# Substitutions in a minibinder against a Mucilaginibacter amino-acid N-acetyltransferase

The target was the amino-acid N-acetyltransferase from Mucilaginibacter.

Target sequence: MKIENAANYRDEVIGLLATENLPVADLPLNLNNFLVALQNNEVIGVAGLEVYGTGALLRSLAVHAAHRGQGIADQLLQNISALGSLKGINELYLLTETAPAYFEKKGFVNITRAEVPAGVQQSSEFSHVCPQSAIVMKKII

Starting minibinder: NVFEPGSEEFADRLFNVMLNLTEEEFFGDEDEVVARYAEKYIEEYGLSPLEDPDDSEALLKETRKIFRIAKKAFLSQ

Structure prediction before any mutation:
Amino acid sequence: MKIENAANYRDEVIGLLATENLPVADLPLNLNNFLVALQNNEVIGVAGLEVYGTGALLRSLAVHAAHRGQGIADQLLQNISALGSLKGINELYLLTETAPAYFEKKGFVNITRAEVPAGVQQSSEFSHVCPQSAIVMKKII
Amino acid sequence: NVFEPGSEEFADRLFNVMLNLTEEEFFGDEDEVVARYAEKYIEEYGLSPLEDPDDSEALLKETRKIFRIAKKAFLSQ
């Protein structure tokens, strides 16, 4: 299993996200801030950042159902955090409906939407793609 | 593809390479690994960064920064 920049894997990323019932219509045109997990040259996982100054939205974290339970999500999260550090990011933000306990174990804390920087709040995920009932979480990196 | 210290293109390309360094490379001699990948980058992209000693120092410093970021992610696994 290998982690790479997602820039050349757009169609495969879309396919994985669609299979996992995650948003695809609001993906950035440029996936330079996304990473893929590859096994036998097949995309089996993805994670991405949308950068807003020193804060970033963590989005599109997904692992192919056949490959879950092998620590791939943990590796994607660790490497996407390292990518954030490379880009000068100090804070990661995310929205989750179903996995707050997972992200708490990874050092994220629940916050209010008002605590999120205005740039991050203007993202598609915060403004209209994710339901308002989604839990907002933050990690200092 | 001319080397520019602090350029996003340099950082992105080198980070993508360093994401997949071996355990032996991450725990080996940092100075040797950093020098080797900096030199490899010069050769691959046809750069002429070594005309100015300050550019050589900047290249090594940036390469070491990226190596340490990638190593931190590796150690967190």

All structures were modelled rather than measured, so every effect on binding is a prediction.

## S76H

S76H, in the binder's fourth helix, left predicted affinity essentially unchanged. Neither the small serine nor the larger histidine gave a reliably placed complex, and the starting design remained the current lead.

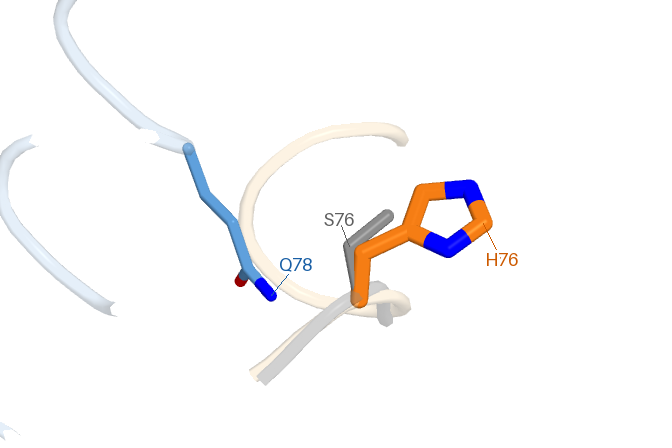
S76H near target Q78, with the old side chain gray, the new one orange and target residues blue. Each close-up shows one of several predicted models, with close polar atoms joined by dashes; a bond that most other predictions lack is treated as absent in the text.

## E8Q/S76A

E8Q/S76A was a poorer predicted binder and was dropped. It removed a charge from helix 1 and a hydroxyl from helix 4, but with the binding mode still uncertain, contacts could not explain the loss.

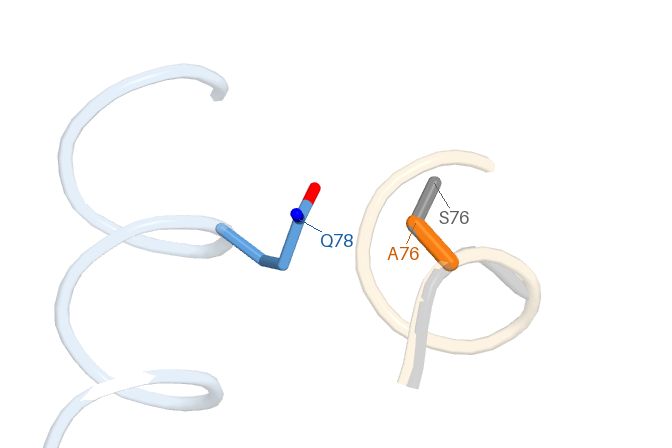
S76A near target Q78.

## N20L/I69V

Predicted affinity fell with N20L/I69V, which made a polar loop residue hydrophobic and shortened a side chain in helix 4. The mutant had no dependable pose, and neither substitution could be blamed individually.

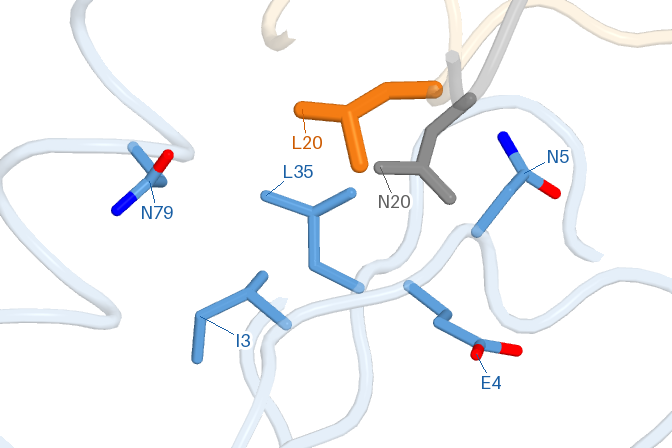
N20L with target I3, E4, N5, L35 and N79, the old binder overlaid on the new pose.

## F15W/A73G

F15W/A73G made little difference in silico and was not kept. It enlarged an aromatic ring in helix 1 and removed a methyl group in helix 4, without settling where the binder sat.

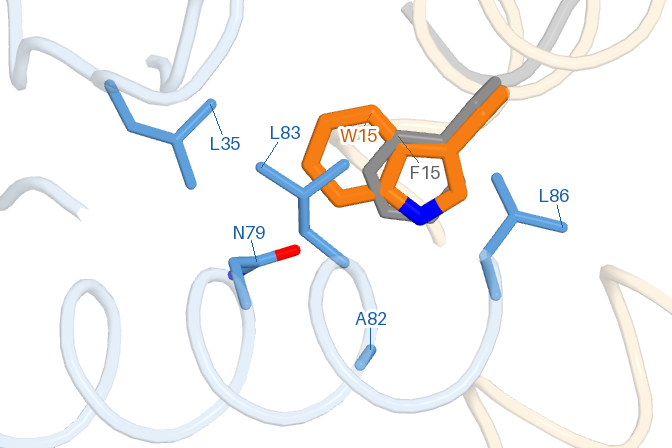
F15W with target L35, N79, A82, L83 and L86.

## F15K/I69V

F15K/I69V underperformed the starting design in silico, again with an unresolved pose. Exchanging an aromatic ring for a flexible, charged chain may have been costly, but I69V, common to this mutant and N20L/I69V, was also a possible cause.

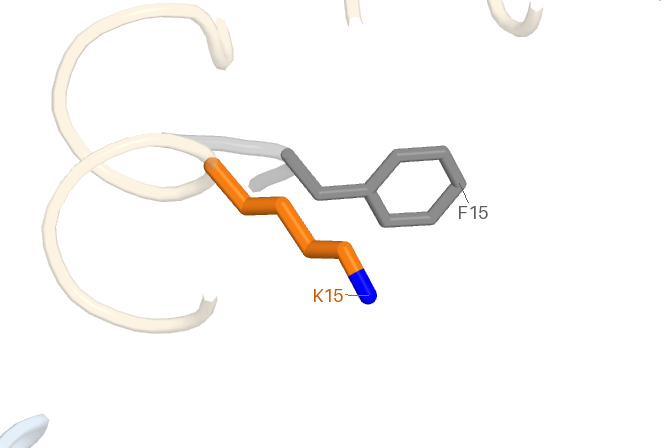
F15K, with the old binder overlaid on the new pose and no target residue close enough to draw.

## I66V

With I66V, predicted affinity held about level. Trimming a carbon from this helix 4 side chain left the placement as uncertain as before, so the starting design stayed.

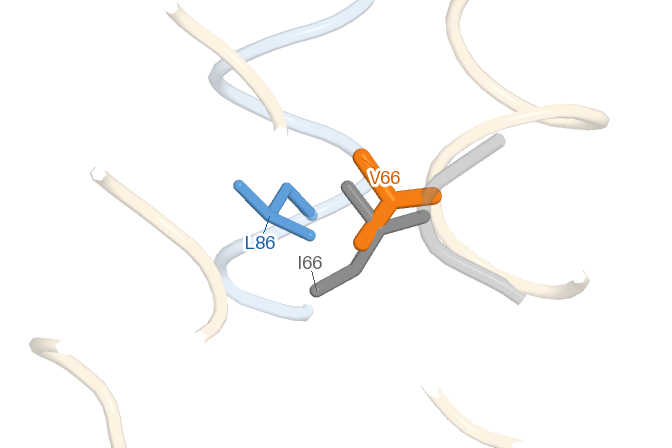
I66V near target L86.

## K65R

K65R brought a predicted gain and became the current lead. The binder now adopted a credible pose, with R65 in helix 4 grazing S85 and L86 on a target helix. Arginine retains lysine's charge but has a longer reach and a broad, flat end, which may have suited this surface. So faint a contact did not fully explain the improvement.

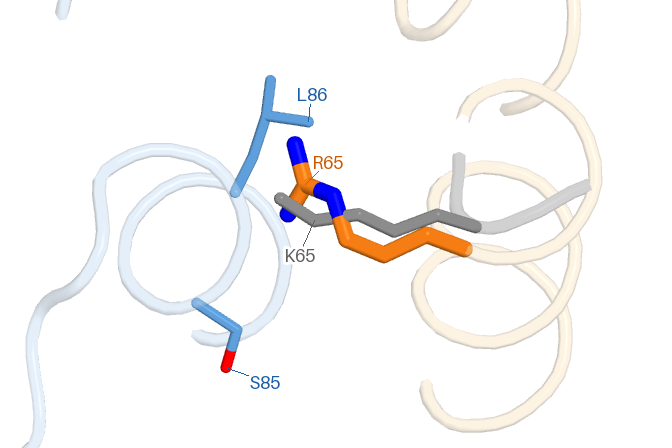
K65R with target S85 and L86.

## P49D/E51L

Added to the K65R lead, P49D/E51L was neutral in silico and was set aside. Neither loop position made lasting contact with the target before or after, which probably explained the tolerance. Elsewhere, binder A73 lost its contact with target N79.

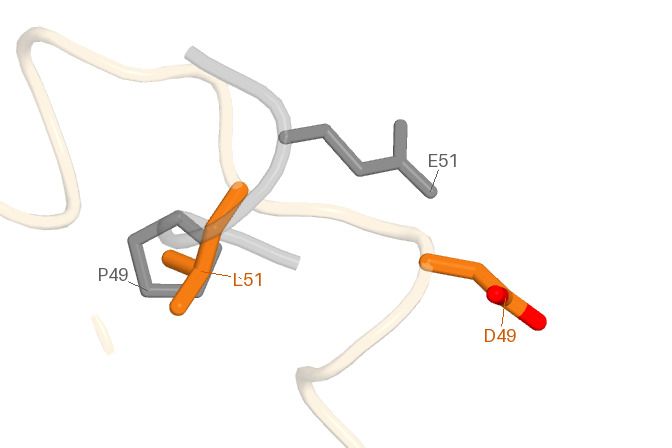
P49D/E51L, with the old binder overlaid on the new pose and no target residue close enough to draw.

## L19V/N20Y

L19V/N20Y scarcely moved predicted affinity. In this binder loop, L19 had rested against target I3 and N79, whereas the shorter valine only brushed them. Y20 still lay against target K2 but lacked the asparagine's hydrogen bond to the backbone of target I3.

Binder N16 also lost its hydrogen bond to the backbone of target N5. In helix 4, A73 shifted from target N79 to A82, F74 took over from S76 against target Q78, and the S76 backbone formed a hydrogen bond to target K139. These exchanges may have cancelled out, and the current lead stood.

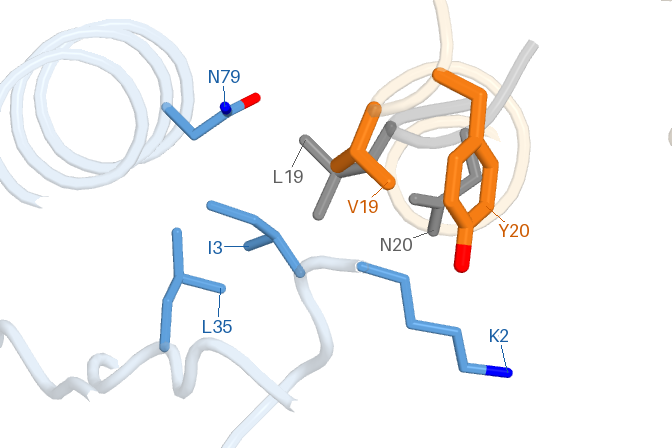
L19V/N20Y with target K2, I3, L35 and N79.

## F15L

F15L caused a large predicted loss and was rejected. From helix 1, the binder's phenylalanine had covered target A82, L83 and L86, a hydrophobic patch on one helix face. With leucine, the complex no longer had a reliable pose. Hydrophobicity alone was apparently insufficient, and the patch seemed to need a broad ring. The earlier neutral tryptophan and unfavorable lysine mutants fitted this reading, although both carried second substitutions and lacked trustworthy poses.

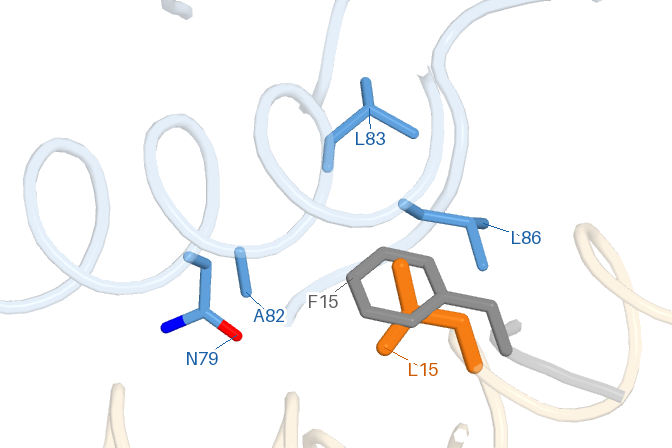
F15L with target N79, A82, L83 and L86.

## R65L/A73S

Predicted affinity fell sharply with R65L/A73S, and the defined binding mode disappeared. Binder R65 had skimmed target S85 and L86, while A73 had sat against target Q78 and N79. Removing the arginine may have undone its earlier benefit, or serine's hydroxyl may have been unwelcome at a close contact. The mutant could not separate these possibilities and was discarded.

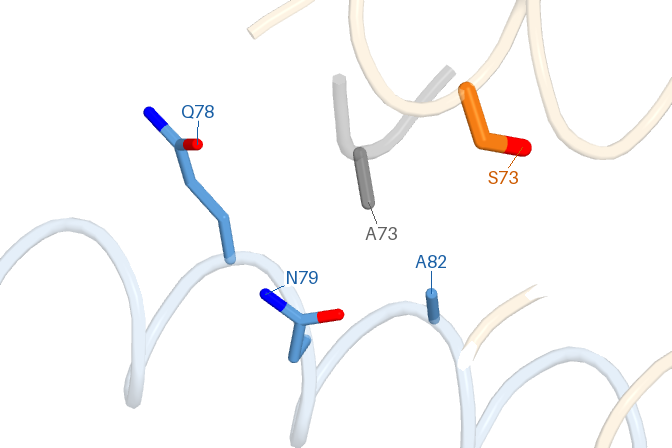
A73S with target Q78, N79 and A82.

## Y41F

Y41F produced neither a predicted gain nor a loss, leaving K65R as the current lead. Neither ring at this helix 3 position engaged the target steadily, so the tyrosine hydroxyl probably contributed little to the interface.

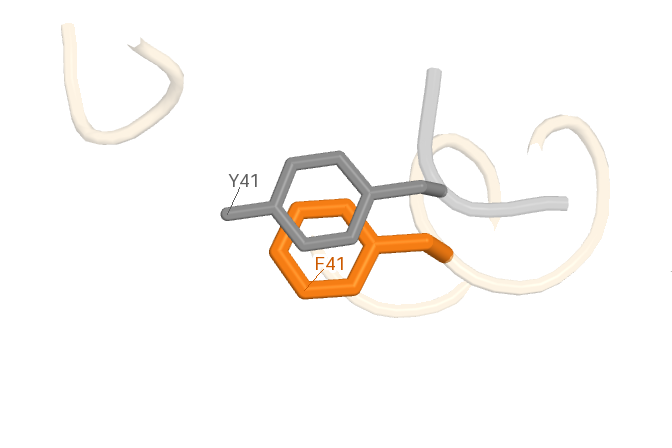
Y41F, with no target residue close enough to draw.

## K40R/A70F

K40R/A70F outperformed the current lead by a wide margin in silico and replaced it, retaining K65R. Position 40, in helix 3, had no persistent target contact as lysine or arginine. In helix 4, A70 had also lacked one, but F70 reached target A82. Alanine's small side chain leaves room above a helix, which an aromatic ring could plausibly fill.

The surrounding interface shifted too. Binder L19 gained contact with target E4 and L35, and binder A73 moved from target N79 to A82. Binder A11 drew back from target L86, and N16 lost its hydrogen bond to the backbone of target N5. The contacts suggested A70F as the main contributor, but neither substitution was tested alone.

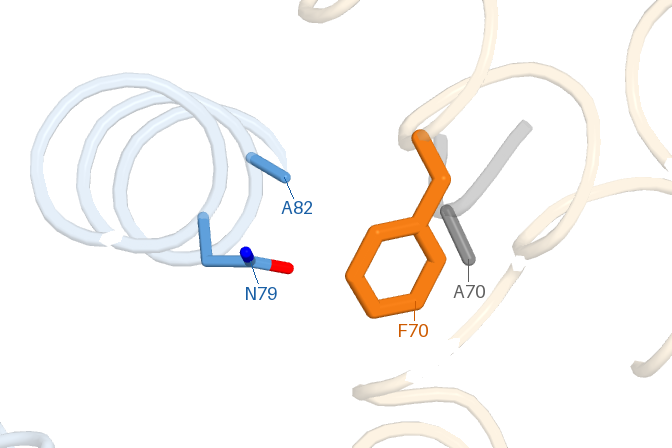
A70F with target N79 and A82.

## Q77E

Predicted affinity stayed about the same with Q77E, which was not adopted. The binder's terminal glutamine had hydrogen-bonded to the backbone of target D74 and Q78 and leaned on target Q78 and K106. Glutamate instead formed a salt bridge with K106. Its carboxylate cannot donate hydrogen bonds as an amide does, so the charge pair may merely have repaid what was lost.

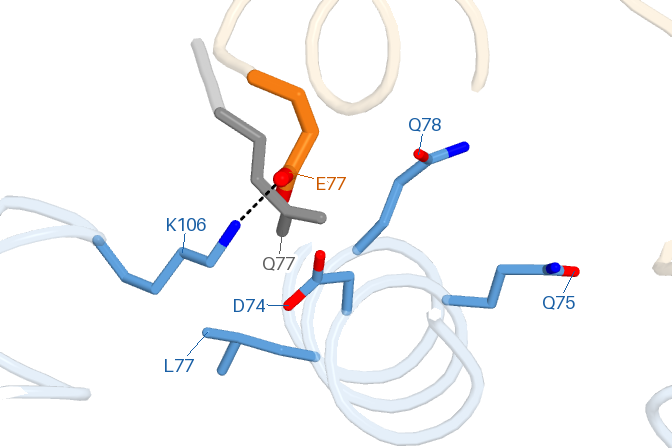
Q77E with target D74, Q75, L77, Q78 and K106.

## A11E

A11E was an equivalent predicted binder and was not retained. Alanine and glutamate in helix 1 both made only glancing contact with target L86, suggesting a rim position with room for a charge. Binder Q77 lost its hydrogen bond to the backbone of target Q78 without evident cost.

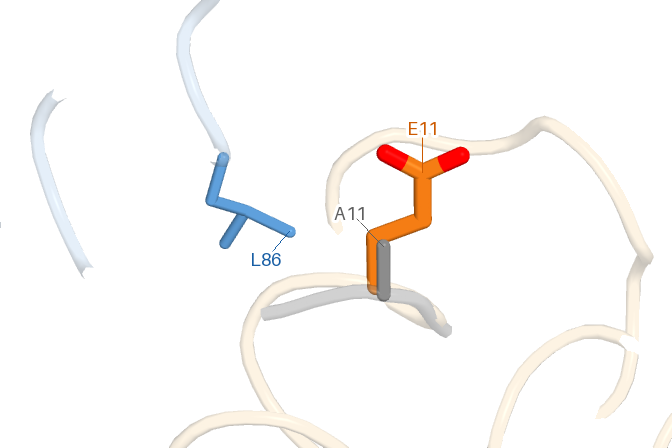
A11E near target L86.

## K72L

K72L had no clear effect on predicted affinity, and the current lead was kept. The helix 4 lysine had just reached target I141, while leucine made no stable contact. The added hydrophobicity apparently found nothing to cover.

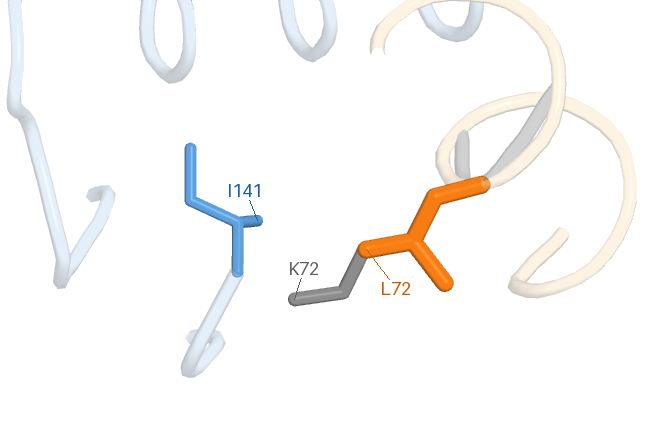
K72L near target I141.

## I69H

I69H performed on a par with the current lead in silico and was not carried forward. Binder I69 had nestled against target A82, S85 and L86. Histidine kept the contacts with S85 and L86 and added a hydrogen bond to S85, but gave up A82. Elsewhere, binder I66 lost target L86, binder A73 gained target S81, and the binder's S76 backbone hydrogen-bonded to target K139. New interactions seemed to offset the lost hydrophobic packing.

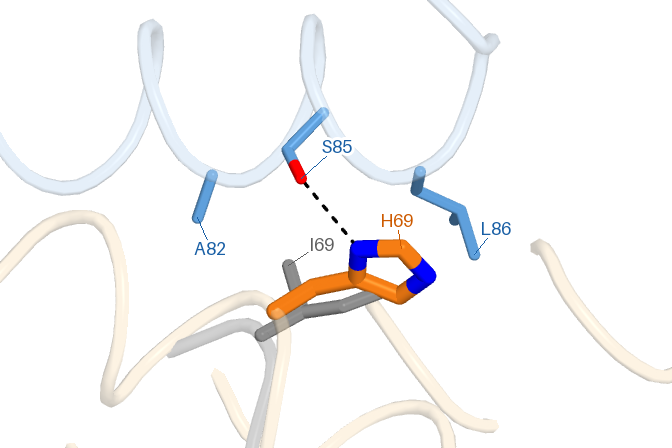
I69H with target A82, S85 and L86.

## The final design

The best design overall was K40R/K65R/A70F, a far better predicted binder than the start, with a confidently modelled interface.

Final sequence: NVFEPGSEEFADRLFNVMLNLTEEEFFGDEDEVVARYAERYIEEYGLSPLEDPDDSEALLKETRRIFRIFKKAFLSQ

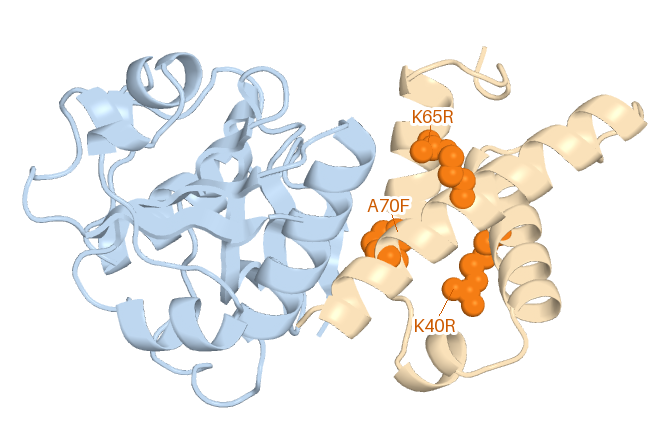
The final complex, with the target pale blue, the binder pale orange and side chains that differ from the start as orange spheres.

## What the predictions favor against this target

The predictions favored hydrophobic coverage of the target helix face bearing A82, L83 and L86. On the binder, this meant an aromatic ring at 15, phenylalanine at 70 (supported only together with K40R), and aliphatic side chains at 66 and 69, although histidine also served at 69. Arginine was preferred to lysine at 65. Binder A73 and F74 extended the packing to target Q78, and binder L19 reached target I3, E4, L35 and N79.

Polar contacts bordered this core. Binder D12 formed a salt bridge with target K87, though it was never varied, while binder N20 and Q77 hydrogen-bonded to the target backbone. Mutants that traded those hydrogen bonds for other contacts offered no predicted gain, nor did the substitutions at binder positions 11, 41, 49, 51 and 72.

The clearest changes to avoid were F15L and the R65L/A73S pair. The predictions also disfavored E8Q/S76A and both combinations containing I69V, though uncertain poses made that evidence weaker.